# Antibody Fv design against a PucR helix-turn-helix domain

The target was the PucR C-terminal helix-turn-helix domain-containing protein from Eubacteriales.

Target sequence (residues cited without a prefix): MDKNLLHTGISFIENDLNISKTSSYLFLHRNTLIYRLEKIKEILGLDIKTFKDAFIFYISIKSYFISKP

Starting Fv (heavy chain H: and light chain L:, each numbered sequentially): VH: QVQLQESGPGLVKPSETLSLTCAVSGYSISSDYFWGWIRQPPGKGLEWIGSIHSSGRTKYNPSLKSRVTISVDTSKNQFSLKLSSVTAADTAVYYCAGEGEYDEPFANWGQGTLVTVSS VL: QSVLTQPPSVSAAPGQKVTISCSGSSSVSEDDLFSWYQQLPGTAPKLLIYDNNKRPSGIPDRFSGSKSGTSATLGITGLQTGDEADYYCGTDLSSGVYVFGGGTKLEIK

All structures and effects on binding described here were computed, not measured.

## Around target F27 and H29

Putting H:F34I/H:R57W/L:D92E/L:S94D into the starting design made predicted affinity fall sharply. H:F34 had packed against F27, L28 and H29, while H:R57 hydrogen-bonded to the backbone of S24 and Y25. L:S94 had bonded to N4, and L:D92 only grazed H29 and T32. The mutant had no reliable pose, so the damage could not be traced to one substitution.

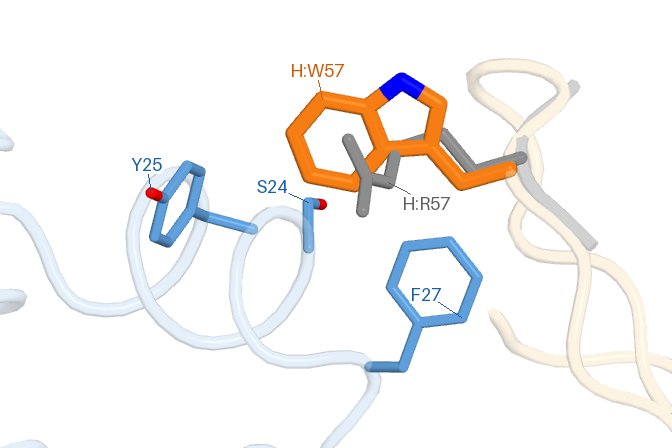
H:R57W beside target S24, Y25 and F27, with the old side chain gray, the new one orange and target residues blue. These views use one predicted model apiece and draw its polar contacts as dashes; the text follows the consensus of the predictions, so the two can differ.

H:D32I/H:F34A/L:Y50M/L:L93N placed below the running best in predicted binding. Isoleucine could not keep H:D32's hydrogen bond to S20, and alanine removed the ring lying against F27 to H29. The light-chain positions had only brushed N31 and L28. Lost packing was a plausible cause, but the model gave no dependable pose to check.

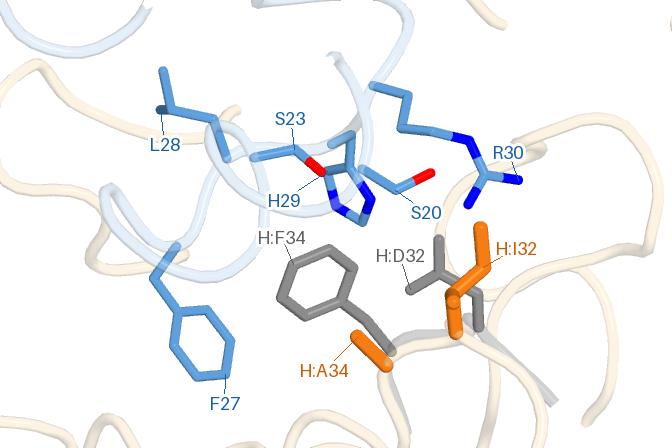
H:F34A and H:D32I with target S20, S23 and F27 to R30.

Following L:G96D, the modelled complex showed severely impaired binding. This CDR-L3 glycine had scarcely touched F27, yet replacing it left the pose uncertain. Perhaps a charged side chain did not fit beside the ring, or the loop needed glycine's backbone freedom.

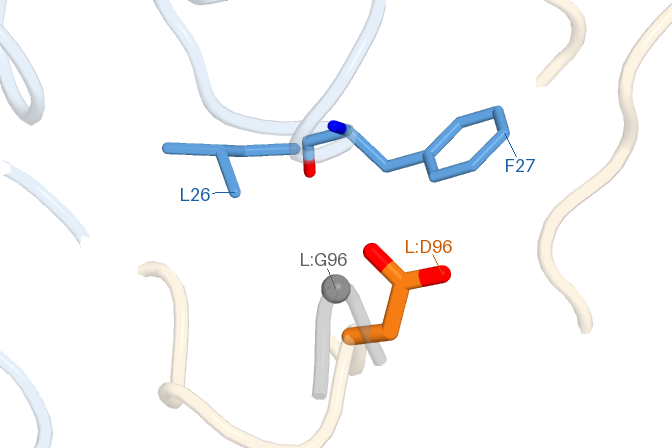
L:G96D near target L26 and F27.

For H:S51H/H:E99G/H:Y102I/L:D51L, the computed verdict was destabilizing for binding. H:S51 had rested against F27, H:E99 had hydrogen-bonded to H29, and both L:D51 and the H:Y102 backbone had bonded to N31. Glycine and leucine could not supply those side-chain bonds, though without a trustworthy pose the blame stayed shared.

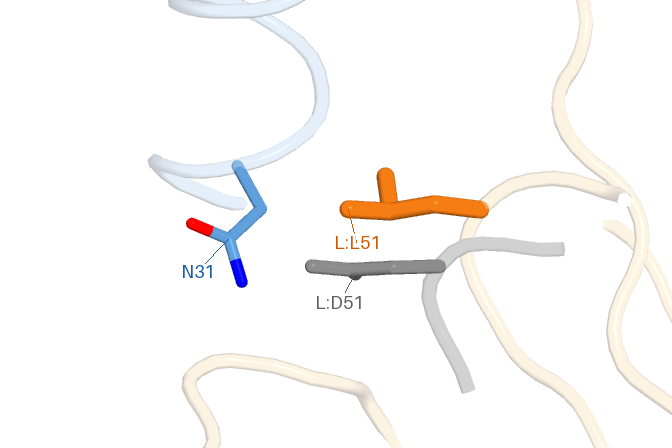
L:D51L beside target N31.

The predicted outcome for H:E99S was essentially no change in affinity, and it was not kept. Serine gave up the CDR-H3 glutamate's hydrogen bond and packing with H29. Meanwhile H:D32 reached R30 and H:H53 packed against F27, which may have compensated.

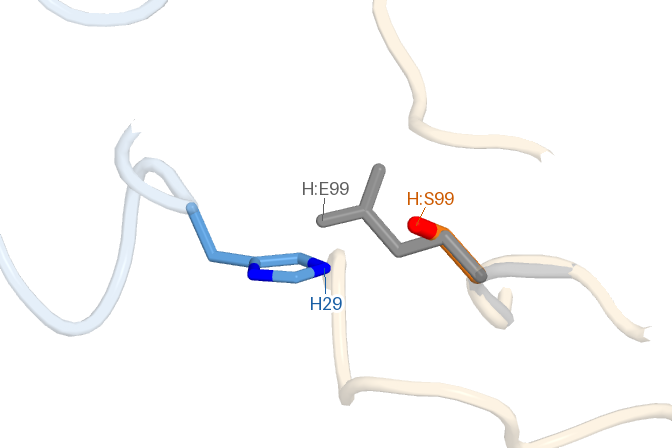
H:E99S beside target H29.

## Target S24 and the CDR-L1 contacts

The H:S55T mutant was modelled as neither a stronger nor a weaker binder, so serine stayed. It had hydrogen-bonded from CDR-H2 to S24, whereas threonine made only glancing contact. That bond apparently contributed little.

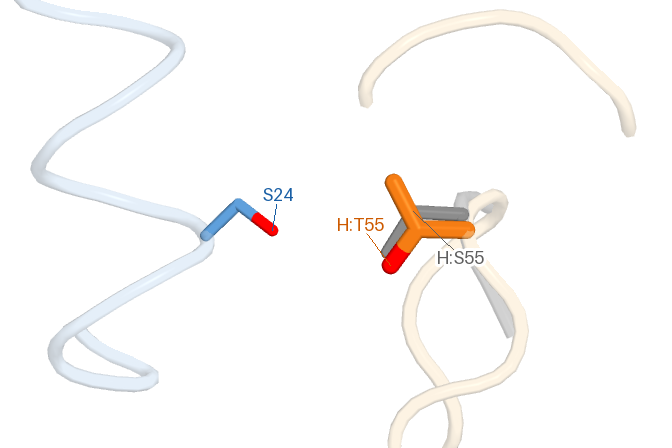
H:S55T beside target S24.

With H:R57E/H:T58W/L:D31R/L:L33F in the binder, predicted affinity dropped steeply. Glutamate could not donate H:R57's bonds to the target backbone, and L:D31R put a positive charge where aspartate had paired with K39. Larger rings replaced H:T58, at the edge of F27, and L:L33, which had packed against N31, T32 and Y35. No credible pose emerged to separate these effects.

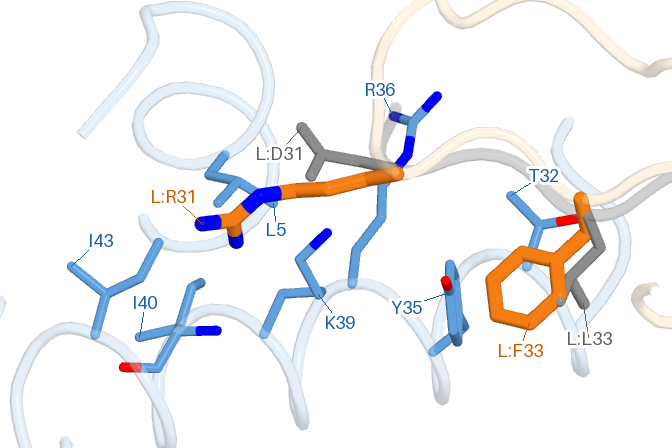
L:D31R and L:L33F laid onto the earlier design's pose, with target L5, T32, Y35, R36 and K39.

In the predictions, H:Y102F/L:S29G/L:D31E/L:D92E landed far below the running best and had no settled pose. Glycine removed L:S29's hydroxyl, which had bonded to N4, while H:Y102 had bonded to N31 through its backbone. Both aspartates kept their charge but grew longer. Conservative-looking substitutions were poorly tolerated together, for reasons the contacts left open.

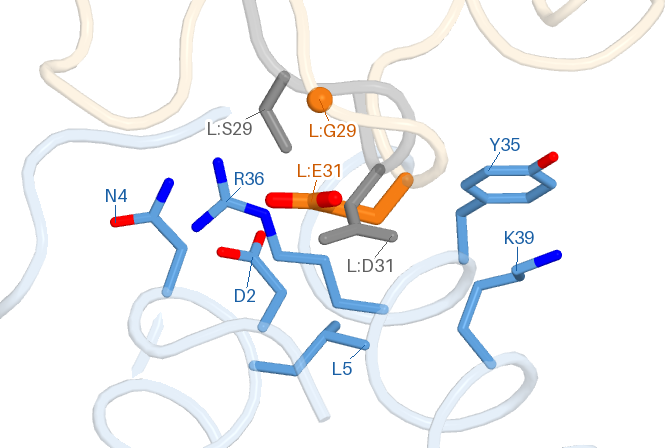
L:D31E and L:S29G with target D2, N4, L5, Y35, R36 and K39.

After L:D31T alone, computed binding was badly impaired and the pose unresolved. Aspartate had packed against L5 and R36 and formed a salt bridge with K39, despite sitting near the like-charged D2. Short, branched threonine may have surrendered the salt bridge without offering enough packing in return.

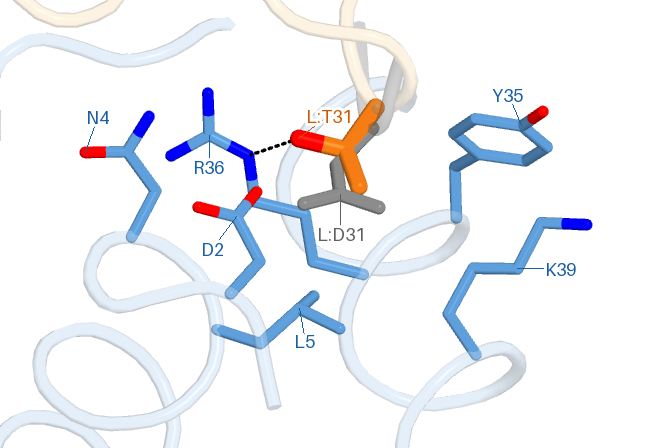
L:D31T among target D2, N4, L5, R36 and K39.

## Target residues F27 to T32 and nearby binder loops

L:D92E on its own was predicted to destabilize binding. The CDR-L3 aspartate had only skimmed H29 and T32, and the mutant could not be placed reliably. Extending a negative charge toward this loop may have been unfavorable, and could have contributed to both earlier losses involving this substitution.

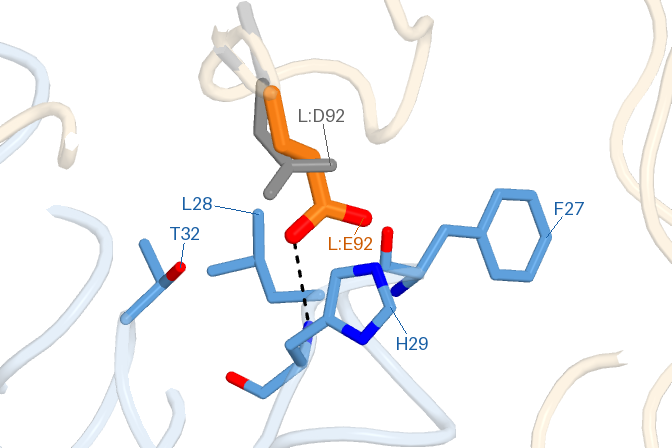
L:D92E near target F27, L28, H29 and T32.

For H:R57Q/H:E99L/L:L33G/L:D51E, the prediction was a large loss of affinity. The substitutions shortened the side chain reaching the S24 and Y25 backbone, removed a hydrogen-bond partner of H29, stripped the leucine from beside Y35 and lengthened the acid at N31. With no convincing pose, none could be singled out.

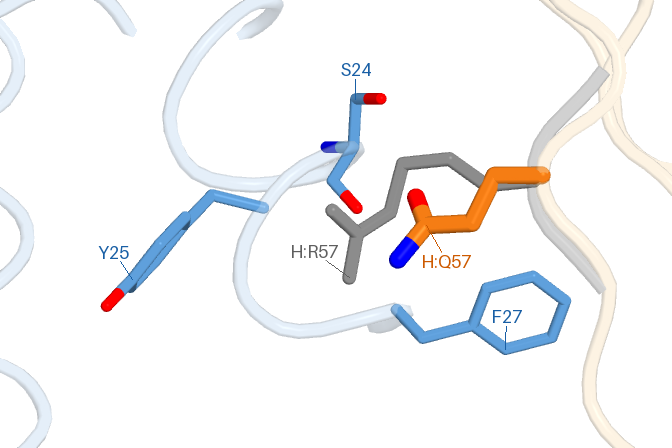
H:R57Q laid onto the earlier design's pose, with target S24, Y25 and F27.

Built from the running best, H:D32R was the stronger predicted binder and took its place. Aspartate had bonded to S20, but arginine made no persistent target contact. Instead, its CDR-H1 neighbor H:Y33 gained hydrogen bonds to S20 and R30 and packed against R30, while H:E99 lost its bond to H29. The benefit therefore seemed indirect, perhaps a repositioning of the loop.

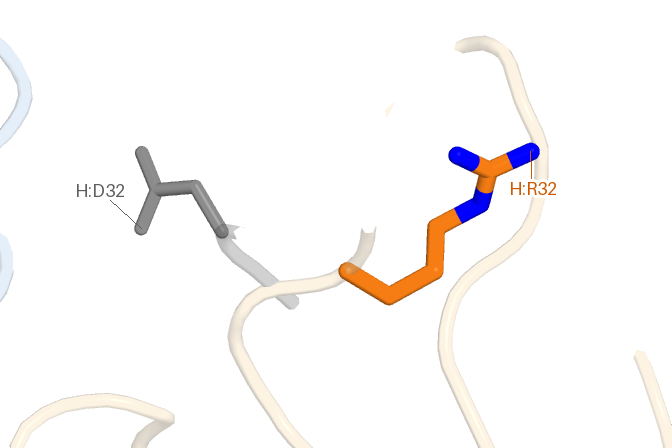
H:D32R with the old binder laid onto the new pose and no target residue close enough to draw.

When H:E101D went into this new background, predicted affinity held, and the substitution was left behind. Neither acid touched the target consistently. The H:Y33 bond to S20 and H:D103's packing on R30 disappeared at no evident cost.

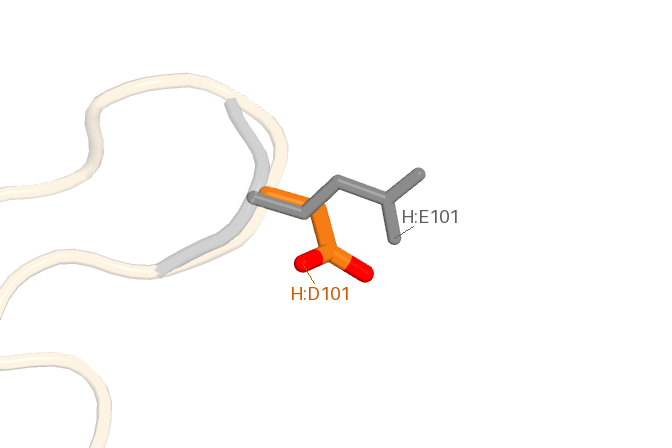
H:E101D, with no target residue close enough to draw.

The model put H:T58P below the running best. Both residues only brushed F27, but H:H53 lost its packing on that ring, and H:Y33 lost its bonds to S20 and R30. Proline restricts the backbone and lacks an amide hydrogen, so it may have distorted CDR-H2 and disturbed the neighboring loop.

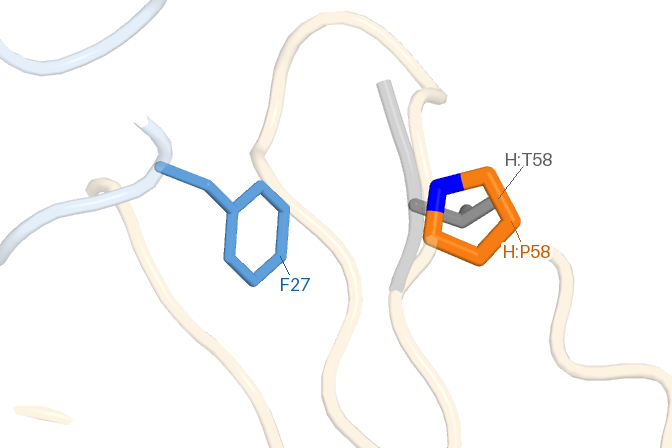
H:T58P near target F27.

Following H:P105N, modelled binding was greatly impaired, with no reliable pose. The proline had packed against H29. A flexible, polar asparagine probably replaced neither that surface nor the ring's constraint on CDR-H3.

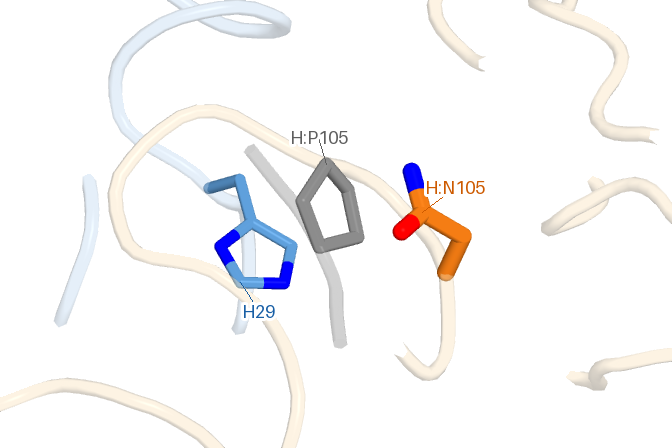
H:P105N beside target H29.

L:D92Q was computed to stabilize binding and became the running best. In the H:D32R background, aspartate had hydrogen-bonded to H29 and T32. Glutamine instead bonded to the backbone of F27 and H29 and packed against L28. H:E99 regained its H29 bond, while H:Y33 lost the one to S20. Glutamine is about as long as the glutamate that had fared poorly, which suggested that its neutral amide mattered, since it can donate hydrogen bonds to backbone carbonyls.

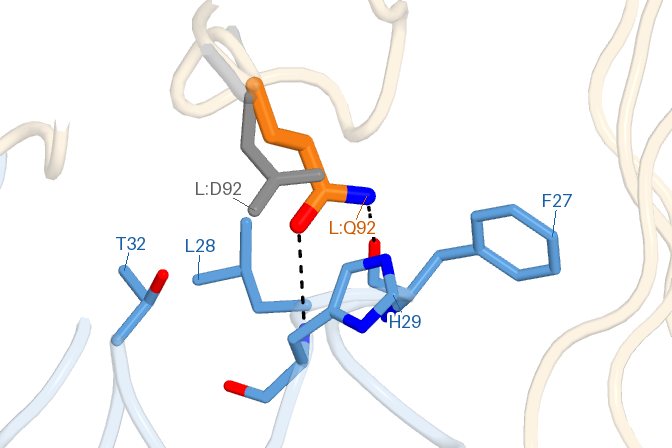
L:D92Q with target F27, L28, H29 and T32.

## Target R30 and the N4/R36 patch

The predicted outcome for H:Y33D/H:W35E/H:D103R/L:D31L was a gain of affinity, and all four were carried forward. H:D33 formed a salt bridge with R30, replacing tyrosine's hydrogen bond and packing. H:R103 gave up aspartate's salt bridge and brought a like charge near R30, but kept the packing there and the backbone bond to N31. Neither residue at H:35 had lasting target contact.

L:L31 packed against N4, L5 and R36, giving up the K39 salt bridge but also the repulsion from D2. Elsewhere, H:H53 gained a bond to S23, while light-chain bonds to K39 and Y35 were lost. Leucine may have supplied packing that threonine could not, but no substitution in this mutant was tested alone.

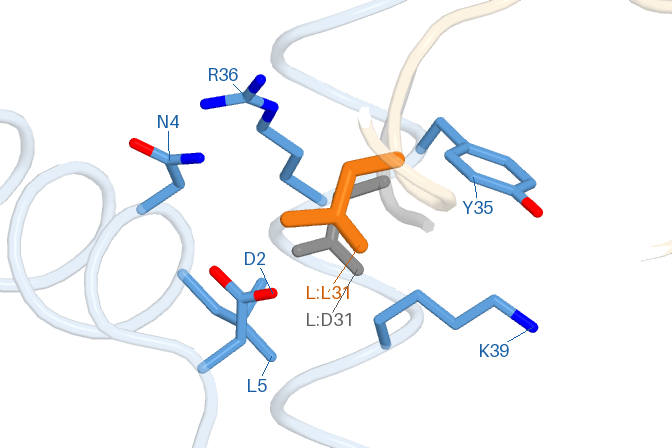
L:D31L among target D2, N4, L5, R36 and K39.

The L:S94N mutant, made from that running best, was predicted to bind about equally well and was not adopted. Asparagine kept serine's hydrogen bonds to N4 and R36 and added packing on N4, while H:E99 lost its bond to H29. Either small polar side chain seemed adequate.

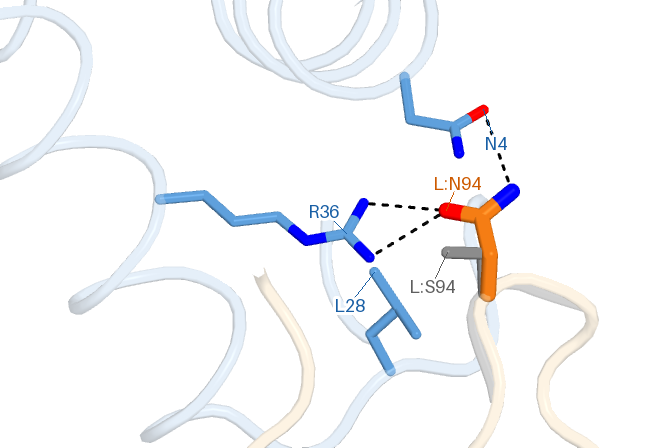
L:S94N with target N4, L28 and R36.

## What the predictions favor

The best design carried H:D32R/H:Y33D/H:W35E/H:D103R/L:D31L/L:D92Q. It had a confidently modelled interface and was predicted to bind far better than the start.

Final Fv: VH: QVQLQESGPGLVKPSETLSLTCAVSGYSISSRDFEGWIRQPPGKGLEWIGSIHSSGRTKYNPSLKSRVTISVDTSKNQFSLKLSSVTAADTAVYYCAGEGEYREPFANWGQGTLVTVSS VL: QSVLTQPPSVSAAPGQKVTISCSGSSSVSELDLFSWYQQLPGTAPKLLIYDNNKRPSGIPDRFSGSKSGTSATLGITGLQTGDEADYYCGTQLSSGVYVFGGGTKLEIK

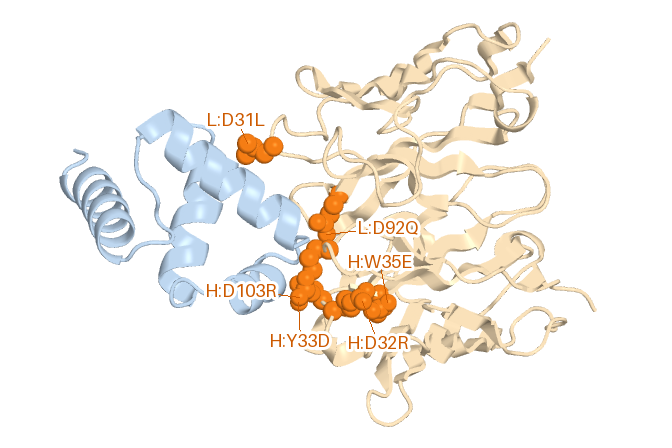
The whole final complex, with the target pale blue, the binder pale orange and side chains that differ from the start as orange spheres.

The predictions favored a close fit around the target's F27 to H29 loop. Single substitutions supported proline at H:105, glycine at L:96 and a neutral amide at L:92. H:F34 packed on this loop and H:R57 donated bonds to the nearby backbone, though both were changed only in combinations.

The favored design also offered acids to the target's arginines, H:D33 to R30 and L:D32 to R36. It placed leucines at L:31 and L:33 against the L5 and Y35 surfaces, L:D51 at N31, and a small polar residue at L:94 by N4 and R36. The K39 salt bridge was dispensable in that setting. Arginine was preferred over aspartate at H:32 despite lacking steady contact, while H:55, H:99 and H:101 each tolerated the single substitution tried.

The models argued against aspartate at L:96, glutamate at L:92, threonine at L:31, proline at H:58 and asparagine at H:105. Several of these positions had hardly touched the target, so sparse contact was no guarantee that a residue could be changed freely.